Researcher: What surface does the binder cover on this target, a CdiI immunity protein domain-containing protein from Gammaproteobacteria?

The target sequence is: MNLKEHTERICSLLEHSSYEEEAESIQDMYYKVEHLETNHAERISALENLISRCHPRWLGDYYIAGLSYQEWTNLIASFKKKLLKEIKRSRN

The starting minibinder, 89 residues long, is: MKKKITIKEARLQGIPADEEEGEPASLMLEIEAQTSDGETAWFDIVQDDDDGAFEIVSEDSMFQFNEDSKAPTLEAAVKLMVEIAEAQL

Structure prediction before any mutation:
């Protein structure tokens, strides 16, 4: 599952669990990641924003319908790792 | 005065393999730490897909880690993280 597919999966799960505002905010950040040049400051800031959400006390605190806590936190950790790899490319 | 890093919480996450992306299963350790003057710091220790070593990443601007901030085990990476972070306080 690539970074776009991860974003879509997380947003779909949040929406189905009634966290629509969080899903919309994540989609807004990912739009910048998708449409800005790799080294653009606003793209890097959007990646930093998304990484900060991948936190036990932020995304990890949501109750996701149909997933166990372990399944949800595994998905978040996978997403975070891909984001960390992407931001590393953006900084060289 | 000596400033120190205290680990307040560490969470070990298992990242499953992703065959479509060619990614092996790996580990991530998420660390919440606190400086002796009360600031919260967040660190990640992430297993590299290529060599299996553990790379230290900070999510805030207080600390600087580089390509050599790696260790062969999680335990060694945590010790290295604390050593590097305390040297920068």
């Amino acid at each position: 599952m690539n970074l776009k597919e991860h974003t879509e999966r997380i947003c779909s799960l949040l929406e189905h669990s009634s966290y629509e505002e969080e899903a919309e905010s994540i989609q807004d950040m990912y739009y910048k990641v998708e449409h800005l040049e790799t080294n653009h400051a606003e793209r890097i800031s959007a990646l930093e924003n998304l990484i900060s959400r991948c936190h036990p006390r932020w995304l990890g605190d949501y109750y996701i319908a149909g997933l166990s806590y372990q399944e949800w936190t595994n998905l978040i950790a996978s997403f975070k790792k891909k984001l960390l790899k992407e931001i590393k490319r953006s900084r060289n | 005065m000596k400033k120190k890093i205290t680990i307040k919480e560490a969470r070990l996450q298992g990242i499953p393999a992703d065959e479509e992306e060619g990614e092996p299963a790996s580990l991530m350790l998420e660390i919440e730490a606190q400086t002796s003057d009360g600031e919260t710091a967040w660190f990640d220790i992430v297993q590299d897909d290529d060599d299996g070593a553990f790379e230290i990443v900070s999510e805030d601007s207080m600390f600087q880690f580089n390509e050599d901030s790696k260790a062969p085990t999680l335990e060694a990476a945590v010790k290295l993280m604390v050593e590097i972070a305390e040297a920068q306080l």

Modeller: Its strands and loops cover a lysine-rich helix bearing the target's Lys80, Lys81, Lys82, Lys85 and Lys88. They also reach the target's N-terminus and its loop of His55, Pro56 and Arg57. All structures and binding effects here are computed, and none has been tested experimentally.

Researcher: Is changing the binder's glutamate 30 to methionine an upgrade?

Modeller: No, more of a sidegrade in the predictions, so the starting design remains the incumbent. On the second strand, Glu30 rests against the target's Pro56 and forms a salt bridge with Lys80. Methionine only grazes these and Cys54, suggesting that this bridge is dispensable.

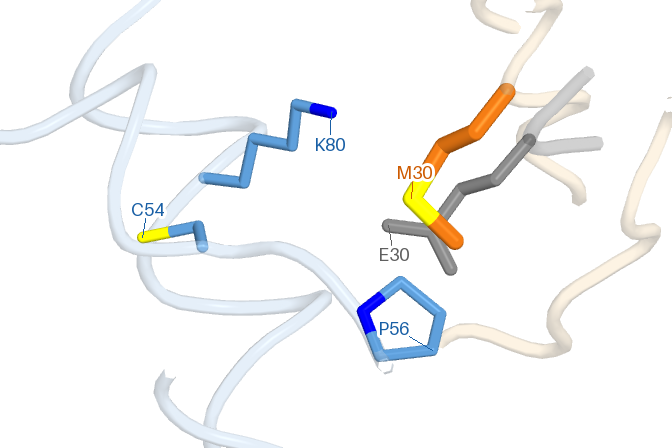
Glutamate 30 to methionine near the target's Cys54, Pro56 and Lys80, with the old side chain gray, the new one orange and target residues blue. In every panel, a dashed line is a polar contact in that particular model; the text goes by what most predictions agree on, which may be fewer bonds.

Researcher: With glutamate 67 to aspartate, is binding tightened or loosened?

Modeller: Seemingly neither, as modelled, and the incumbent stays. This loop glutamate has no lasting contact with the target. Aspartate gains a salt bridge to the target's Lys88, but exposed charge pairs often add little because water competes for them.

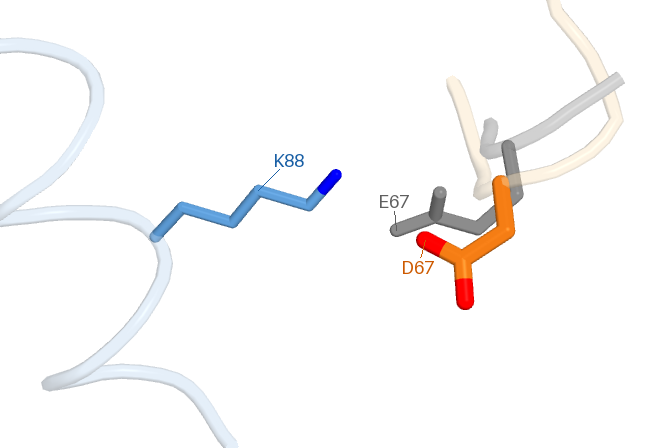
Glutamate 67 to aspartate, with the target's Lys88.

Researcher: How does valine 57 to phenylalanine alter recognition of the target?

Modeller: Predicted recognition improves greatly, and this mutant becomes the incumbent. From the fourth strand, valine scarcely reaches the target's Leu84, whereas phenylalanine lies against both Leu84 and Lys88. The ring probably buries the leucine and the lysine's hydrocarbon stem, outweighing salt bridges lost elsewhere to the target's Lys82 and Lys85.

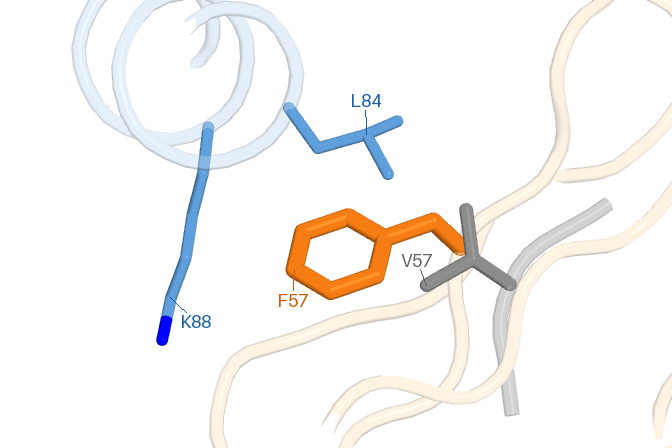
Valine 57 to phenylalanine, with the target's Leu84 and Lys88.

Researcher: Is isoleucine 15 to valine an upgrade?

Modeller: Yes, a predicted upgrade, and it joins Phe57 in the incumbent. On the first strand, isoleucine touches the target's Ala77, Ser78 and Lys81, while valine keeps only Lys81. The binder's Glu23 also regains its bridge to the target's Lys85. A smaller side chain may let the strand settle more comfortably against the helix.

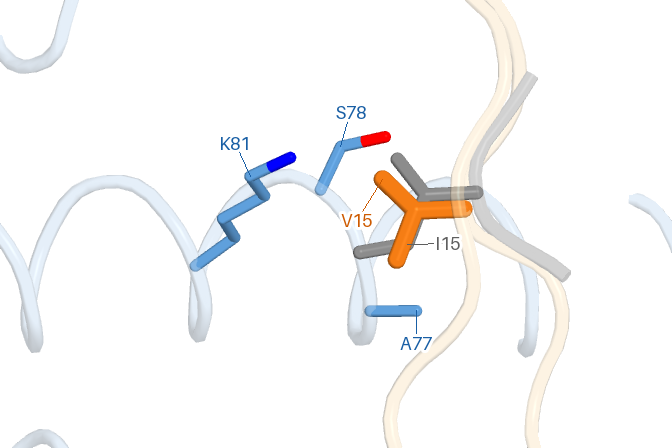
Isoleucine 15 to valine, with the target's Ala77, Ser78 and Lys81.

Researcher: Does aspartate 44 to glutamine tighten or loosen binding?

Modeller: It loosens predicted binding, so Asp44 stays. This third-strand aspartate pairs with the target's Lys80 and touches Leu84. Glutamine touches both but lacks the charge, and binder salt bridges to the target's Arg57 and Lys85 also disappear. The longer side chain may disturb the wider fit.

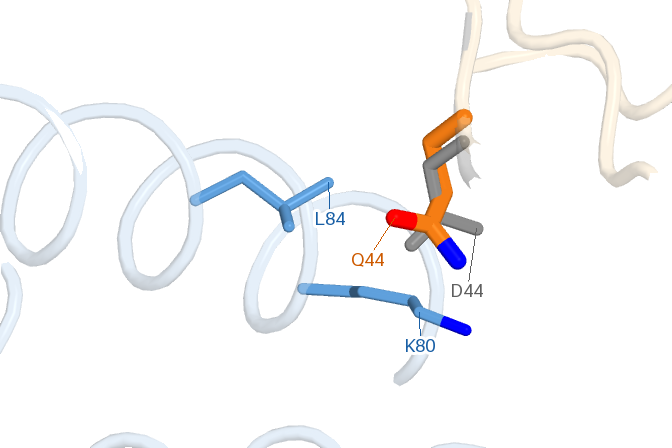
Aspartate 44 to glutamine, with the target's Lys80 and Leu84.

Researcher: What does arginine 11 to tyrosine do to recognition?

Modeller: Recognition worsens in the model, and the substitution is dropped. Arginine reaches from the first strand to the target's Pro56, whereas tyrosine finds no stable partner. The bridge from the binder's Glu9 to the target's Arg57 goes too, so arginine's flexible reach may help hold that loop.

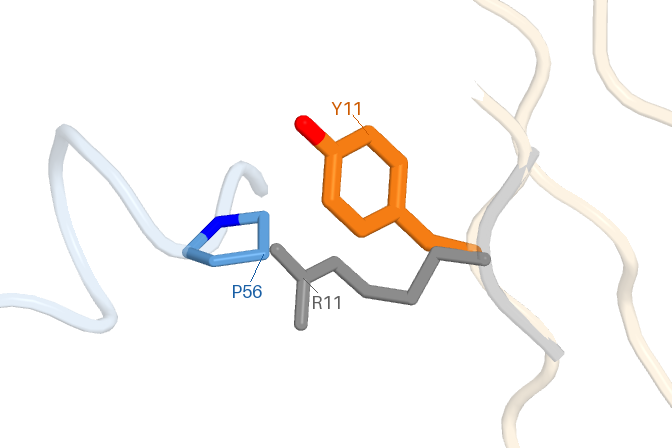
Arginine 11 to tyrosine, with the target's Pro56.

Researcher: Is proline 16 to valine an upgrade?

Modeller: No, a predicted sidegrade, which leaves the incumbent in place. Either residue sits against the target's Asn74 from this binder loop. The binder's Met28 gains contact with the target's Ala77, while its Gln47 loses a backbone hydrogen bond to Lys81. Proline's rigidity appears unnecessary here.

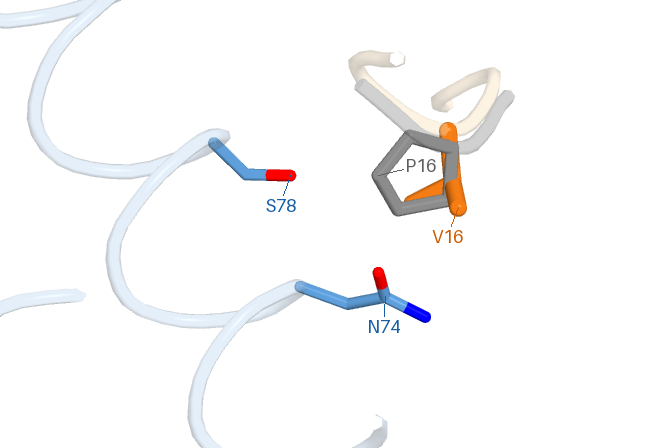
Proline 16 to valine, with the target's Asn74 and Ser78.

Researcher: With valine 15 to leucine, is binding tightened or loosened?

Modeller: Greatly loosened, by the look of the prediction, so Val15 stays. Leucine adds the target's Ala77 and Ser78 to valine's contact with Lys81, but other binder contacts with Asn74, Lys81 and Arg57 are lost. Valine also beats isoleucine, so space seems limited. Leucine additionally lacks the branch near the backbone that suits those residues to strands, which may explain why it fares so poorly.

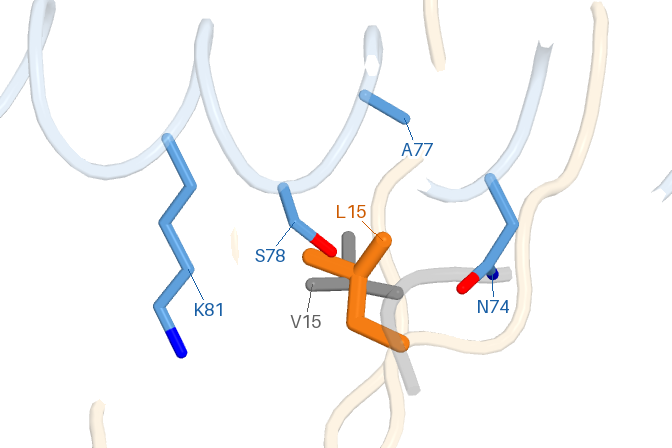
Valine 15 to leucine, with the target's Asn74, Ala77, Ser78 and Lys81.

Researcher: How does tryptophan 42 to arginine alter recognition?

Modeller: Predicted recognition improves, and Arg42 is carried forward with Val15 and Phe57. Both side chains lie against the target's His55 from the third strand. Arginine also brings its positive charge near the target's Arg57, which would ordinarily be unfavorable. The contacts do not explain this gain.

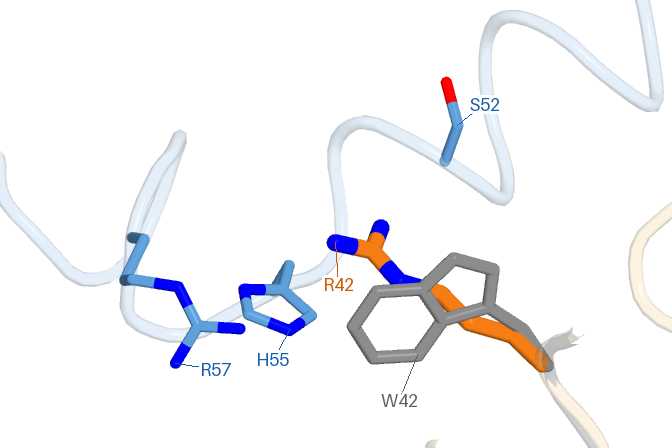
Tryptophan 42 to arginine, with the target's Ser52, His55 and Arg57.

Researcher: Is glutamate 23 to leucine an upgrade?

Modeller: No, the model makes it a sidegrade, and Glu23 stays. This loop glutamate bridges to the target's Lys82 and Lys85, while leucine merely brushes Lys82. The binder's Glu21 takes up a bridge to that lysine, which may compensate.

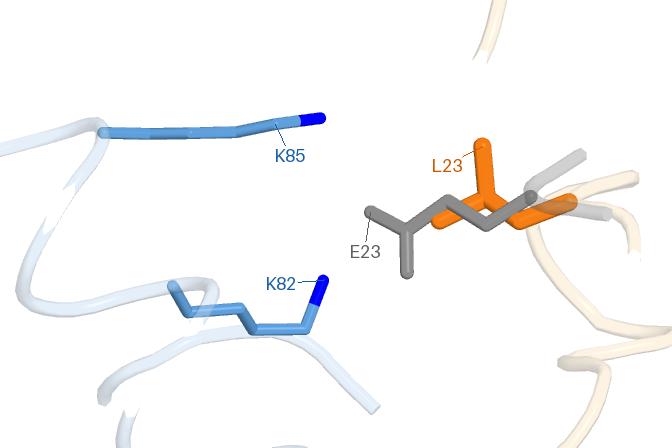
Glutamate 23 to leucine, with the target's Lys82 and Lys85.

Researcher: Does serine 26 to proline tighten or loosen binding?

Modeller: Binding is expected to loosen, so the incumbent keeps serine. Its hydrogen bond from the second strand to the target's Lys81 vanishes, and proline makes no lasting contact. Proline also lacks a backbone amide hydrogen and may distort the strand, so the lost bond need not be the whole cause.

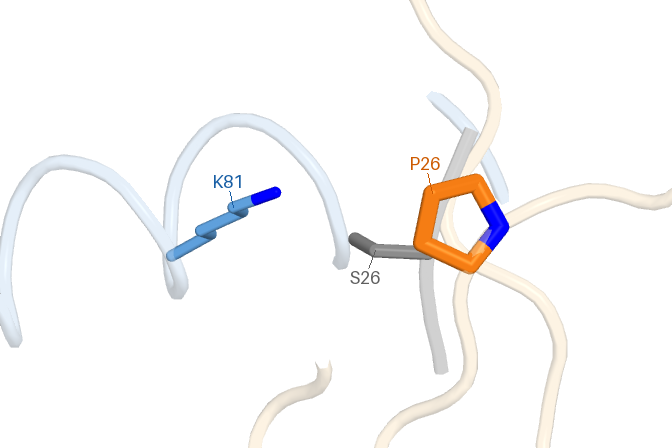
Serine 26 to proline, with the target's Lys81.

Researcher: How does phenylalanine 57 to tyrosine affect recognition?

Modeller: Predicted recognition is essentially unchanged, and Phe57 stays. Both rings cover the target's Leu84 and Lys88. The ring seems to do the work, with no evident benefit from the added hydroxyl.

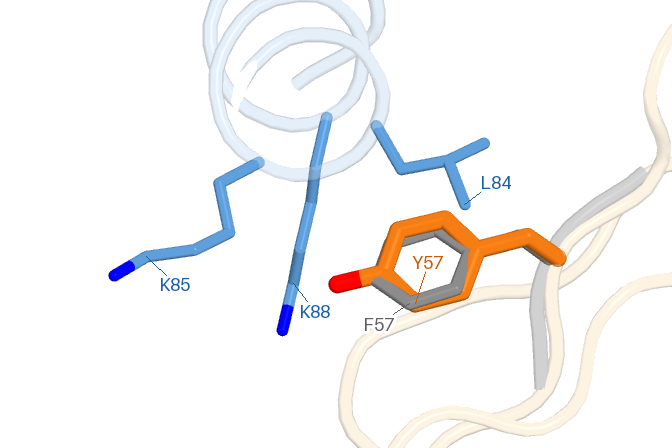
Phenylalanine 57 to tyrosine, with the target's Leu84, Lys85 and Lys88.

Researcher: Is aspartate 60 to glutamine an upgrade?

Modeller: No, a computed sidegrade that is not kept. The loop aspartate has a backbone hydrogen bond with the target's Arg91, while glutamine only skims Arg91 and Glu48. That bond apparently contributes little.

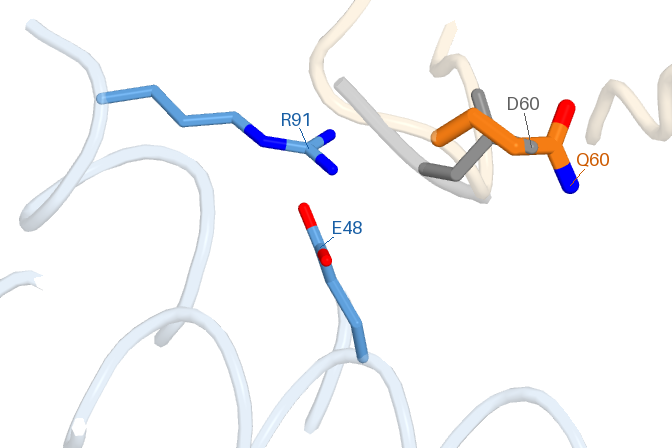
Aspartate 60 to glutamine, with the target's Glu48 and Arg91.

Researcher: With glutamate 23 to asparagine, is binding tightened or loosened?

Modeller: Seemingly neither, in the prediction, so the incumbent holds. Asparagine gives up the bridges to the target's Lys82 and Lys85, and no replacement appears. Together with the leucine mutant, this suggests that those bridges matter little even without compensation.

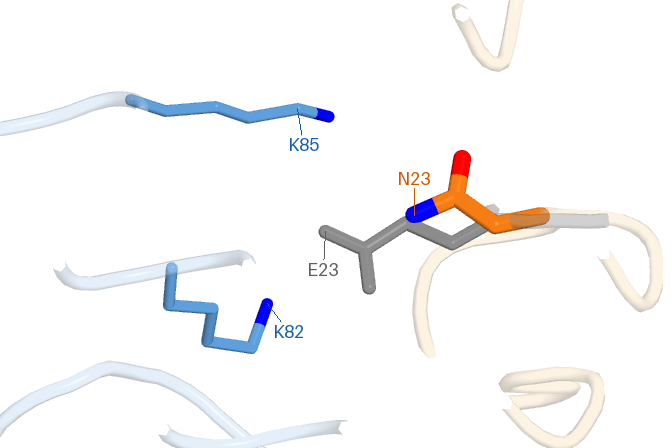
Glutamate 23 to asparagine, with the target's Lys82 and Lys85.

Researcher: How does glutamate 59 to phenylalanine alter recognition?

Modeller: Modelled recognition worsens, and Glu59 stays. This loop glutamate touches the target's Ile51 and pairs with Lys80. Phenylalanine keeps Ile51 and adds Leu84 and Ile87, but forfeits the salt bridge, and the binder's Asp44 loses contact with Leu84. The charge may matter here, or the ring may crowd its neighbors.

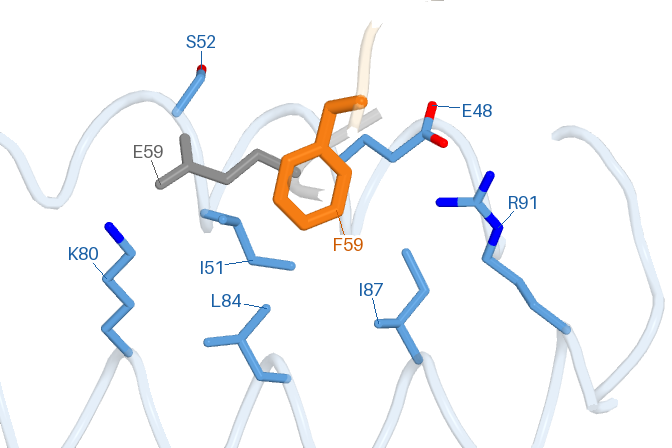
Glutamate 59 to phenylalanine, with the target's Glu48, Ile51, Ser52, Lys80, Leu84, Ile87 and Arg91.

Researcher: Is aspartate 44 to serine an upgrade?

Modeller: No, a predicted sidegrade, so Asp44 remains. Serine loses the bridge to the target's Lys80 and has only faint contact with it and Leu84. Since this loss is tolerated, glutamine's setback more likely reflects its size than its missing charge.

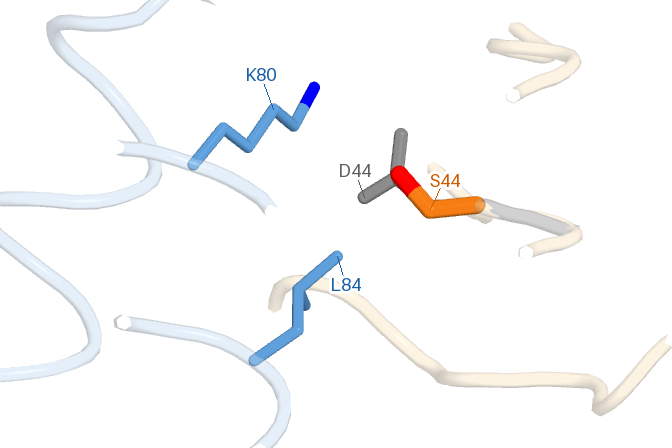
Aspartate 44 to serine, with the target's Lys80 and Leu84.

Researcher: Which design comes out best overall?

Modeller: The one combining valine 57 to phenylalanine, isoleucine 15 to valine and tryptophan 42 to arginine. It is predicted to bind far better than the starting design, with a confidently modelled interface.

Its sequence is: MKKKITIKEARLQGVPADEEEGEPASLMLEIEAQTSDGETARFDIVQDDDDGAFEIFSEDSMFQFNEDSKAPTLEAAVKLMVEIAEAQL

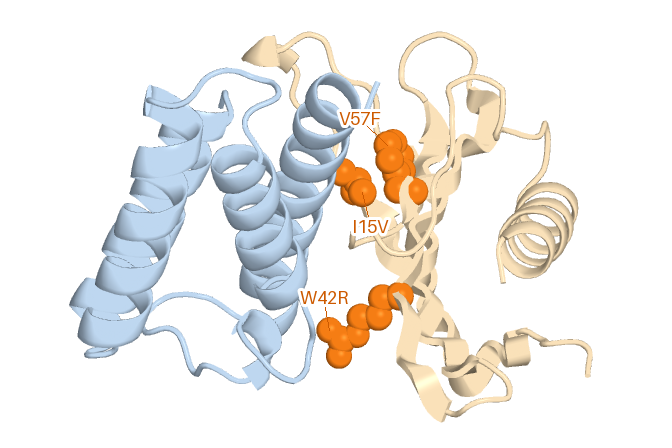
The whole final complex, with the target pale blue, the binder pale orange and the side chains that differ from the start shown as orange spheres.

Researcher: What does this target want from a binder?

Modeller: The predictions favor an aromatic ring at binder position 57, over the target's Leu84 and Lys88, and a compact valine at 15, against its Lys81. They favor keeping the binder's Ser26 as a hydrogen-bond partner for that lysine, Glu59 opposite the target's Lys80, and a short side chain at 44. Along the target's His55 and Pro56, they prefer arginine at binder positions 42 and 11 to the aromatic alternatives tried.

Acidic residues complement this lysine-rich surface, but the salt bridges from binder positions 23, 30 and 44 each appear expendable alone. The predictions argue against extra bulk at 15, glutamine at 44, proline at 26 and phenylalanine at 59, even where such substitutions bring new contacts.